Changing a nanobody at its interface with the toxin RelE

The starting design is a 124-residue nanobody, modelled with its CDR2 loop along a strand near the N-terminus of its target, the addiction module toxin RelE from Oceanicoccus sagamiensis. The structures and all effects on binding described here come from a prediction model, not from laboratory experiments.

The target sequence is: MKKFAFVNDAAEREYKGLPVDIQDEFGKDLRRIQYGQNPELVIRHLNSLGAGVVELKINGSPAFRCVYVVKYLDTVVVLHSFTKTTNGVDRQAMKVAEQRLKELKAAL

The starting nanobody is: QVQLQESGGGLVQAGGSLRLSCAASGRTSSVKMYGWFRQAPGKEREFVAAIHRTILITYDADSVKGRFAISRDNAKNTVYLQMNSLKPEDTAVYYCAAALRYSPELIVSTFDYWGQGTQVTVSS

Co-folded model of the target and the binder:
């Protein structure tokens, strides 16, 4: 079973700021991923940000996202969690996730 | 360079608890990992627990899992070791350590800076 971590204090605050039921739904899939299982939520592979970077999706009004990476530290690392504010690509959210992946790599 | 000072050691009865503190000073932004090690008389210094300075991840030795918890407060540059359900075999000098690089091997040679140690004695 892989370990679980937030990349930094900000990533933890973002996740814990989500509605409790949303935290629980993402948490079920993050736990499945820790056990080497596939998530049940809709996902998007974010290979342009880096190998092993994946976005979990909970659709609805509002919709929610959780970006994680599994390539490092034998750990599922949550990079960024957010509420969707647009119907299209969340360019700012992708910039945040990308910067935090760089920070993770620099912290090794 | 990083200076480390442990505190909180002492004498405690088996089943009791202690909380160790480690105050870090100097170039603490260069630290990647903090750790706790211990050394009982006649034994080699052994790993107890480690915490990454920025990533929210911790590591424990199997012998202390579920009983000891490492934590940190970066605003105070302090690392803690909460020790619960203490046993006589936990008697040792406890050392705080800091590493400038991450390593999956949590051994003495990984850590660059060390405190002077604090004695923990667990009586039966």
């Amino acid at each position: 079973m892989k370990k679980f971590a937030f990349v930094n204090d900000a990533a933890e605050r973002e996740y814990k700021g989500l509605p409790v039921d949303i935290q629980d739904e993402f948490g079920k899939d993050l736990r499945r991923i820790q056990y080497g299982q596939n998530p049940e939520l809709v996902i998007r592979h974010l290979n342009s940000l880096g190998a092993g970077v994946v976005e979990l999706k909970i659709n609805g009004s509002p919709a929610f996202r959780c970006v994680y990476v599994v390539k490092y530290l034998d750990t599922v690392v949550v990079l960024h969690s957010f509420t969707k504010t647009t119907n299209g690509v969340d360019r700012q959210a992708m910039k945040v996730a990308e910067q935090r992946l760089k920070e993770l790599k620099a912290a090794l | 360079q990083v200076q480390l000072q442990e505190s909180g050691g002492g004498l405690v009865q088996a089943g009791g608890s202690l909380r160790l503190s480690c105050a870090a000073s100097g170039r603490t932004s260069s630290v990647k990992m903090y750790g706790w090690f211990r050394q009982a008389p006649g034994k080699e210094r052994e790993f107890v627990a480690a915490i990454h300075r920025t990533i929210l991840i911790t590591y424990d030795a199997d012998s202390v899992k579920g009983r000891f918890a490492i934590s940190r407060d970066n605003a105070k540059n302090t690392v803690y070791l909460q020790m619960n359900s203490l046993k006589p075999e936990d008697t040792a000098v406890y050392y705080c350590a800091a590493a400038l690089r991450y390593s999956p091997e949590l051994i003495v040679s990984t850590f660059d800076y060390w405190g002077q140690g604090t004695q923990v004695t667990v009586s039966s």

Residues are numbered sequentially along each chain, without an antibody numbering scheme. In CDR2, the binder's L56 and T58 make backbone hydrogen bonds with the target's F6 and K3, and I57 and Y59 lie against K3. The binder's K32, H52 and I55 gather around A107 in the target's C-terminal helix, while Y102 in CDR3 rests on the target's L73 and L108. Every change below is in the binder, and each variant is compared with the template, the best design up to that point.

The first variant is Y59Q, replacing the tyrosine that lies against the target's K3. Predicted binding is far weaker, and the model cannot place the binder with confidence. An aromatic ring offers a broad face to the hydrocarbon stem of a lysine, and a flexible, polar glutamine may be a poor substitute.

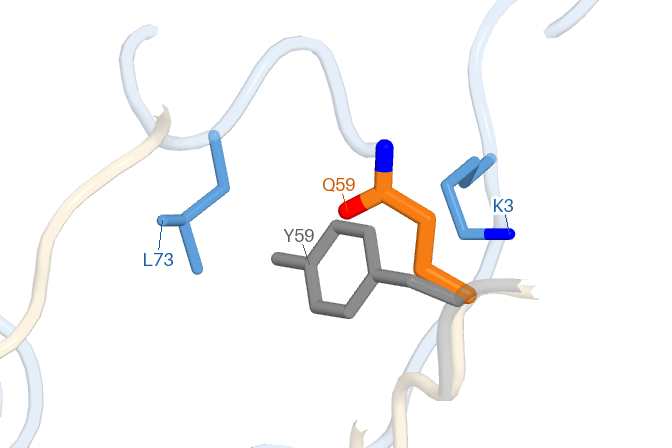
Y59Q near the target's K3 and L73, laid onto the template's pose, with the old side chain gray, the new one orange and target residues blue. Throughout, dashed lines are the polar contacts of just the one model drawn; only those that persist from model to model count as bonds in the text.

Next comes K32L+P104E+T110N. K32 touches the target's A107 and hydrogen bonds to the backbone of A106, while the binder's P104 and T110, both in CDR3, have no lasting contact with the target. This variant is less likely to bind, by the model. Its pose is uncertain, and the loss cannot be assigned to any one change.

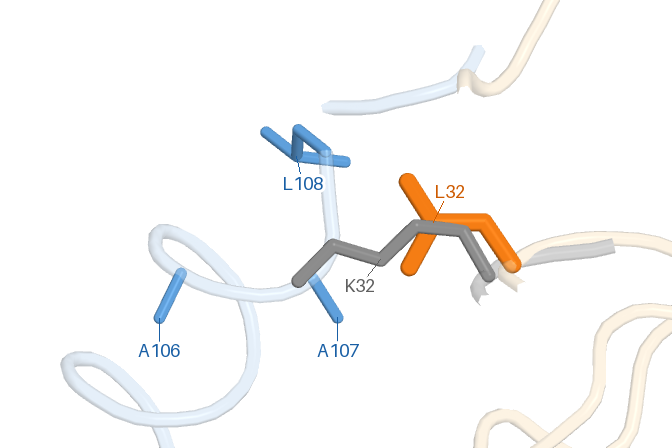
K32L beside the target's A106, A107 and L108.

T54S+I55A+Y102F trims three side chains. T54 only grazes the target's V7, N8 and A107, I55 sits on L104 and A107, and Y102 covers L73 and L108. The combination is predicted to be very damaging, with no reliable pose. Alanine would cover much less of the target's greasy helix surface than isoleucine does, though that is only one possible cause.

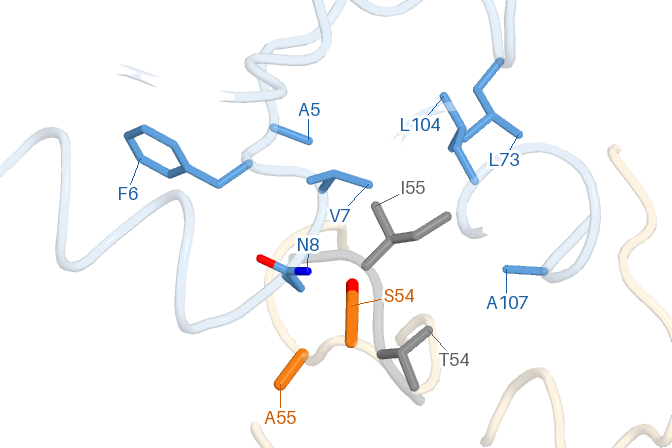
I55A and T54S laid onto the template's pose, near target residues including V7, N8, L104 and A107.

K32L+L56V+Y102F touches all three CDRs. K32 meets the target's A106 and A107, Y102 meets L73 and L108, and L56 lies against F6, N8, D9 and E12 while pairing its backbone with F6. Predicted affinity increases greatly, and this becomes the template. L32 gives up the hydrogen bond but stays on A107. V56 keeps the backbone bond and its neighbours apart from D9, F102 holds both leucines, and the unchanged I57 loses the target's T75. Valine favors strand geometry and phenylalanine suits an oily surface, so either could contribute, but the gain belongs to the three changes together.

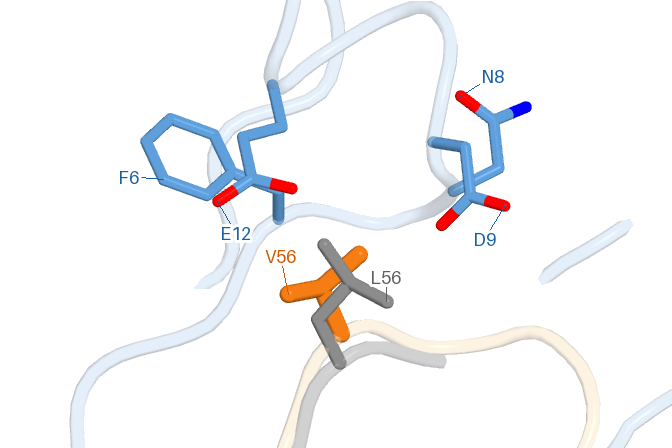
L56V among the target's F6, N8, D9 and E12.

In L32V+I55T+I57F, the residues replaced are L32, on the target's A107, I55, on L104 and A107, and I57, now on K3 and A5. These changes are expected to hurt badly, and the model finds no convincing placement. Threonine brings a hydroxyl to a nonpolar patch and phenylalanine adds bulk beside the strand, so there are several suspects.

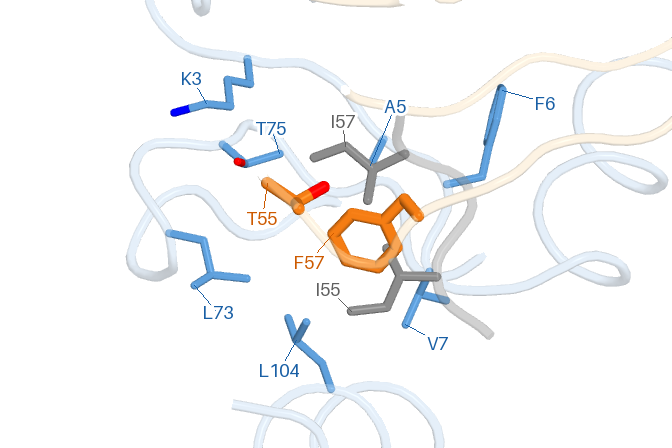
I57F and I55T near target residues including K3, A5, T75 and L104.

I55K alone puts a charged side chain where isoleucine meets the target's L104 and A107. The variant is much less likely to bind, by the model, and its position on the target is unsettled. Neither of those residues can pair with a charge, and lysine lacks isoleucine's compact, branched shape. This site probably needs a close hydrophobic fit.

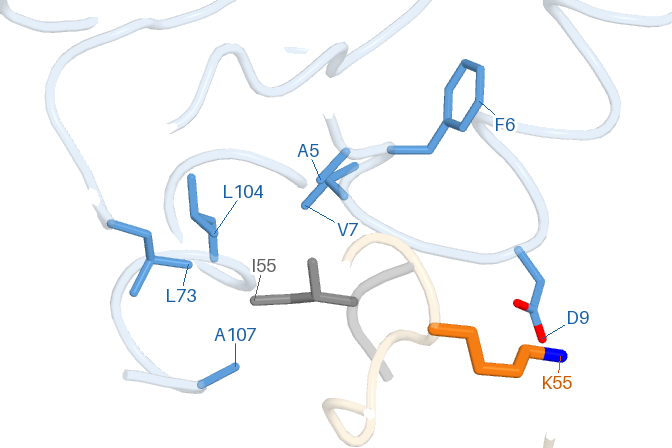
I55K laid onto the template's pose, with target residues including V7, D9, L104 and A107.

V56A shortens the residue that hydrogen bonds to the target's F6 and touches F6, N8 and E12. Predicted affinity decreases sharply, and no dependable pose remains. Alanine has the same backbone groups, so the side chain appears to matter, perhaps by filling space and helping the loop stay extended against the target's strand.

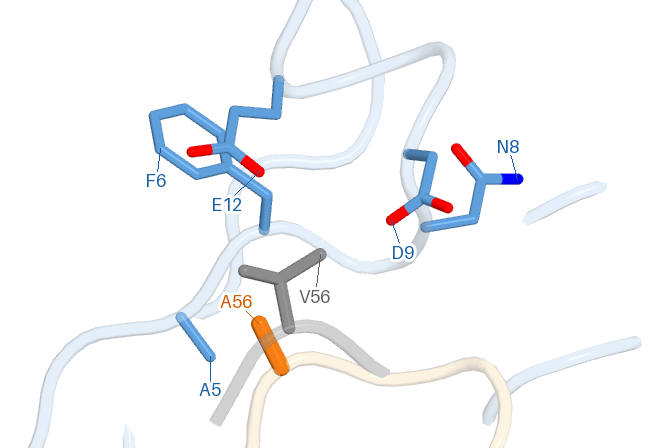
V56A with the target's A5, F6, N8, D9 and E12.

I55V+V56I+I57V swaps similar residues along CDR2, where I55 meets the target's L104 and A107, V56 meets F6, N8 and E12, and I57 meets K3 and A5. The set is predicted to be highly damaging. The model is unsure where the binder goes. All three positions remain branched and hydrophobic, which suggests that exact size matters somewhere in this stretch.

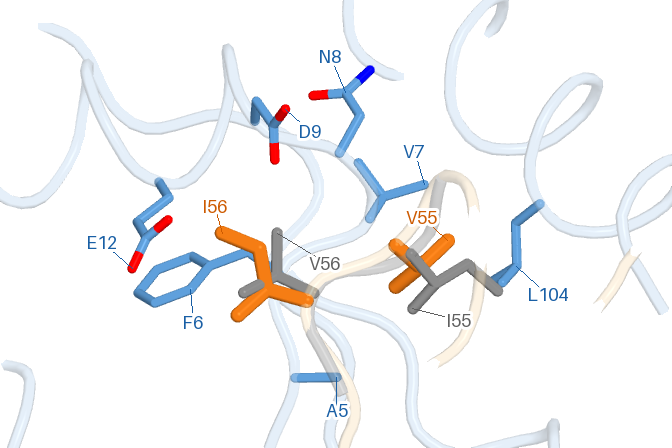
V56I and I55V laid onto the template's pose, near target residues including F6, N8, E12 and L104.

T54S removes one methyl group from a CDR2 residue that just brushes the target's V7, N8, D9 and A107. Predicted binding is much weaker, with no trustworthy pose. Such light contacts do not explain the result, although threonine may help shape the loop. This change could also have been enough to spoil T54S+I55A+Y102F.

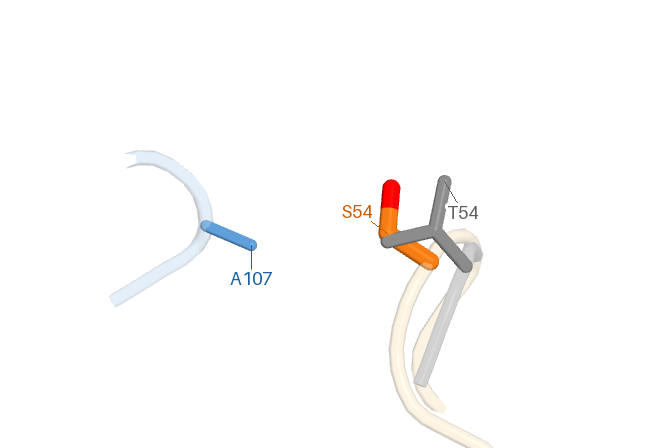
T54S laid onto the template's pose, near the target's A107.

P104E, this time alone, replaces the CDR3 proline that has no persistent contact with the target. The change is predicted to be advantageous and is carried into the template. The new glutamate only skims the target's L73, too little to account for the gain, so freeing the backbone from proline's ring may let CDR3 settle better. With K32L and P104E now both in the template, T110N looks the likelier problem in their earlier combination, though the background differed.

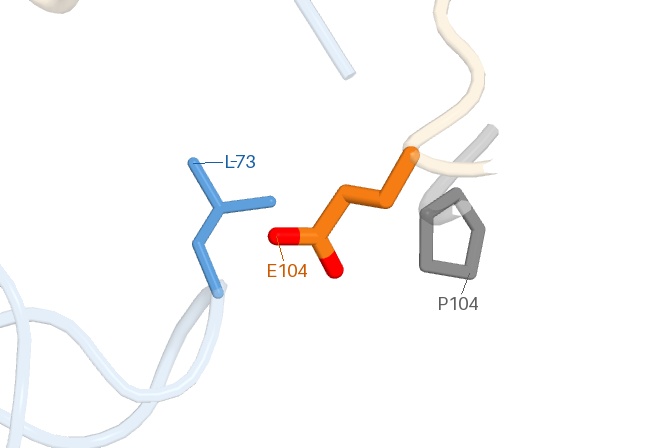
P104E in the binder, near the target's L73.

L32F+Y59W+F102Y enlarges three residues: L32, by now only grazing the target's A107, Y59, on K3, and F102, on L73 and L108. Predicted affinity decreases steeply. The binder still has a defined pose, with W59 on K3, F32 reaching L108, and Y102 keeping L73 but losing L108. The new ring at 32 may compete with the one at 102 for that leucine, though no change is isolated here.

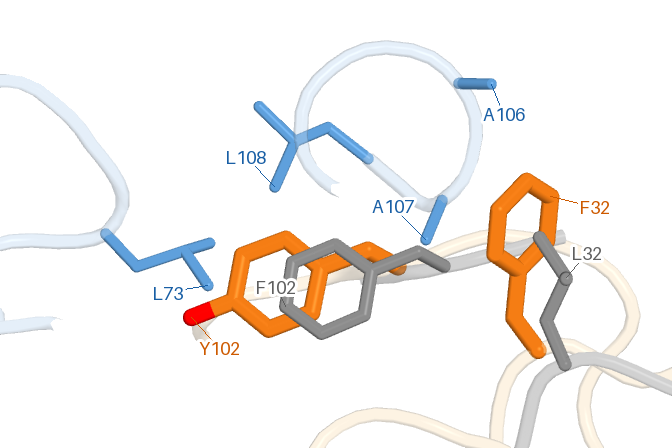
F102Y and L32F around the target's L73, A106, A107 and L108.

L32I+Y59R+F102Y varies the same positions, which in the template face the target's A107, K3, and the L73 and L108 pair, respectively. By the model, this variant is far less likely to bind. I32 rests on A107 and Y102 touches both leucines, but R59 makes no stable contact. The binder's T58 also loses its hydrogen bond to K3, and I55 comes off A107. A positive arginine beside the target's positive lysine could plausibly loosen this end of the strand pairing.

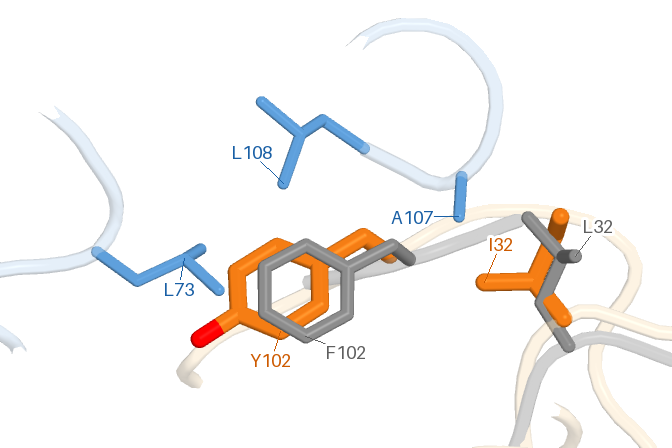
F102Y and L32I with the target's L73, A107 and L108.

I55F+V56I+F102M alters the residues lying on the target's L104 and A107, on F6, N8 and E12, and on L73 and L108. This is expected to hurt greatly, and the predicted placement is unreliable. Extra bulk at 55 and 56 may crowd CDR2, while methionine gives up the flat ring at 102. Their effects cannot be separated.

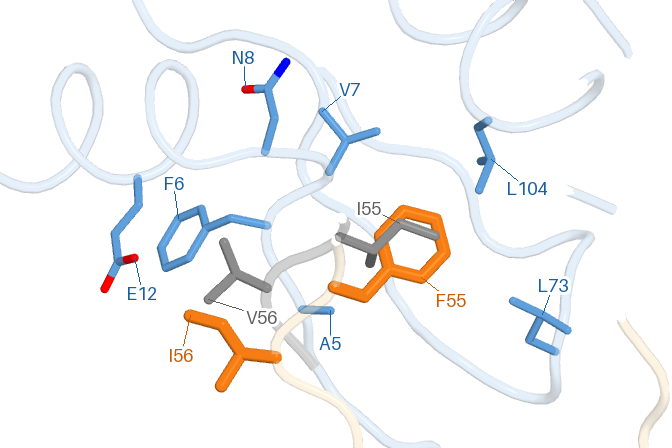
V56I and I55F near target residues including F6, N8, E12 and L104.

With L32M+I57Y+F102Y, the affected contacts are L32's light touch on the target's A107, I57's on K3 and A5, and F102's on L73 and L108. Predicted binding is far weaker, and the model settles on no clear pose. As with I57F, a ring at 57 may be too large. F102Y recurs in these losses, but always with other changes, and the starting design accommodates tyrosine there.

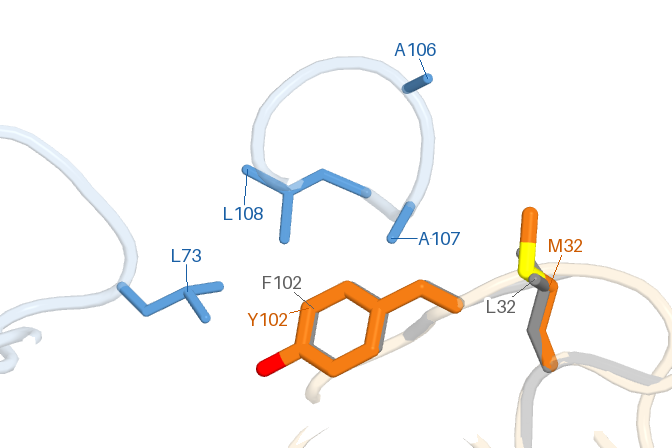
F102Y and L32M laid onto the template's pose, by the target's L73, A106, A107 and L108.

L32I+H52V+Y59F replaces the leucine skimming the target's A107, the histidine that hydrogen bonds to A107's backbone, and the tyrosine on K3. The trio is predicted to be severely damaging and leaves the pose in doubt. Valine's side chain cannot make the histidine's hydrogen bond, which is a plausible cause, though the missing hydroxyl at 59 or the new shape at 32 could also matter.

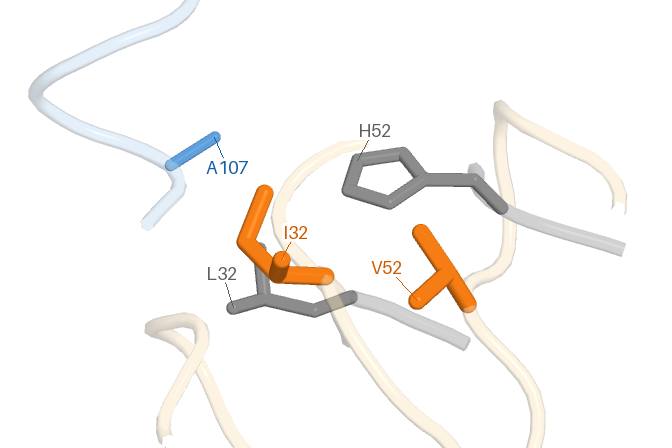
L32I and H52V beside the target's A107.

V56A+I57L+T58S runs along the strand pairing, where V56 and T58 bond to the target's F6 and K3, and I57 touches K3 and A5. Predicted affinity decreases markedly, and the binder is not confidently placed. Each change removes a branch next to the backbone, a feature that favors strands. V56A alone already causes a large predicted loss, so this says little about the other two.

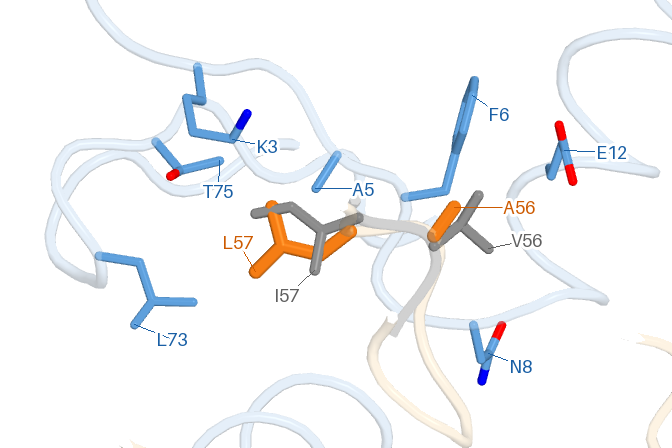
V56A and I57L along target residues including K3, A5, F6 and N8.

S29L puts leucine in place of a CDR1 serine with no regular target contact. The change is predicted to be tolerated, with binding about the same, and the template is kept. The leucine also stays clear of the target, which probably explains why it makes little difference.

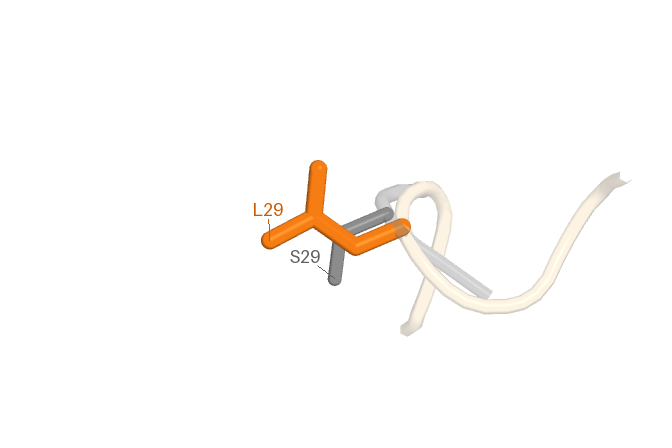
S29L, with no target residue close enough to be drawn.

The best design overall is K32L+L56V+Y102F+P104E, whose predicted binding is far stronger than the starting design's. Its interface is confidently modelled and includes a salt bridge between the binder's framework residue R72 and the target's D9.

Its sequence is: QVQLQESGGGLVQAGGSLRLSCAASGRTSSVLMYGWFRQAPGKEREFVAAIHRTIVITYDADSVKGRFAISRDNAKNTVYLQMNSLKPEDTAVYYCAAALRFSEELIVSTFDYWGQGTQVTVSS

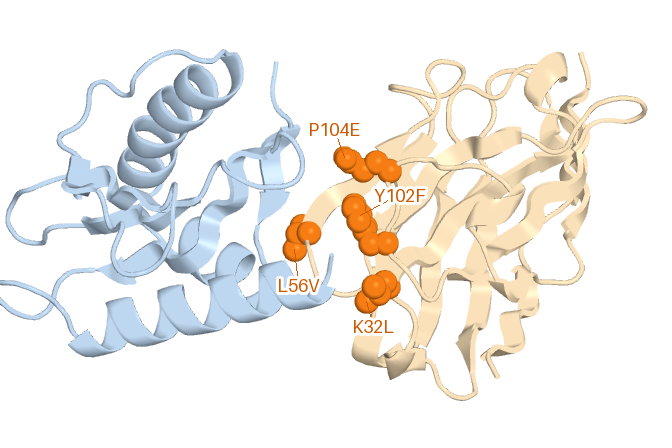
The whole final complex, with the target pale blue, the binder pale orange and the side chains that differ from the start as orange spheres.

The predictions favor a binder that pairs its backbone with this target's K3 and F6 and covers the neighbouring hydrophobic surface with closely fitting side chains. CDR2 carries most of that interface. The favored arrangement has histidine at 52 to bond with the target's A107, threonine at 54, isoleucine at 55 on L104 and A107, branched valine, isoleucine and threonine at 56 to 58 along the strand, and tyrosine at 59 against K3. Beyond CDR2, it has phenylalanine at 102 over the target's L73 and L108, arginine at 72 opposite D9, and glutamate in place of proline at 104. Leucine at 32 belongs to the best combination but makes little contact.

The clearest things to avoid, by the model, are serine at 54, lysine at 55, alanine at 56 and glutamine at 59, each very damaging alone. Rings at 55 or 57, arginine at 59 and loss of the histidine at 52 are also disfavored, although that evidence comes only from combined changes. In CDR2, even a single methyl group can decide the predicted outcome.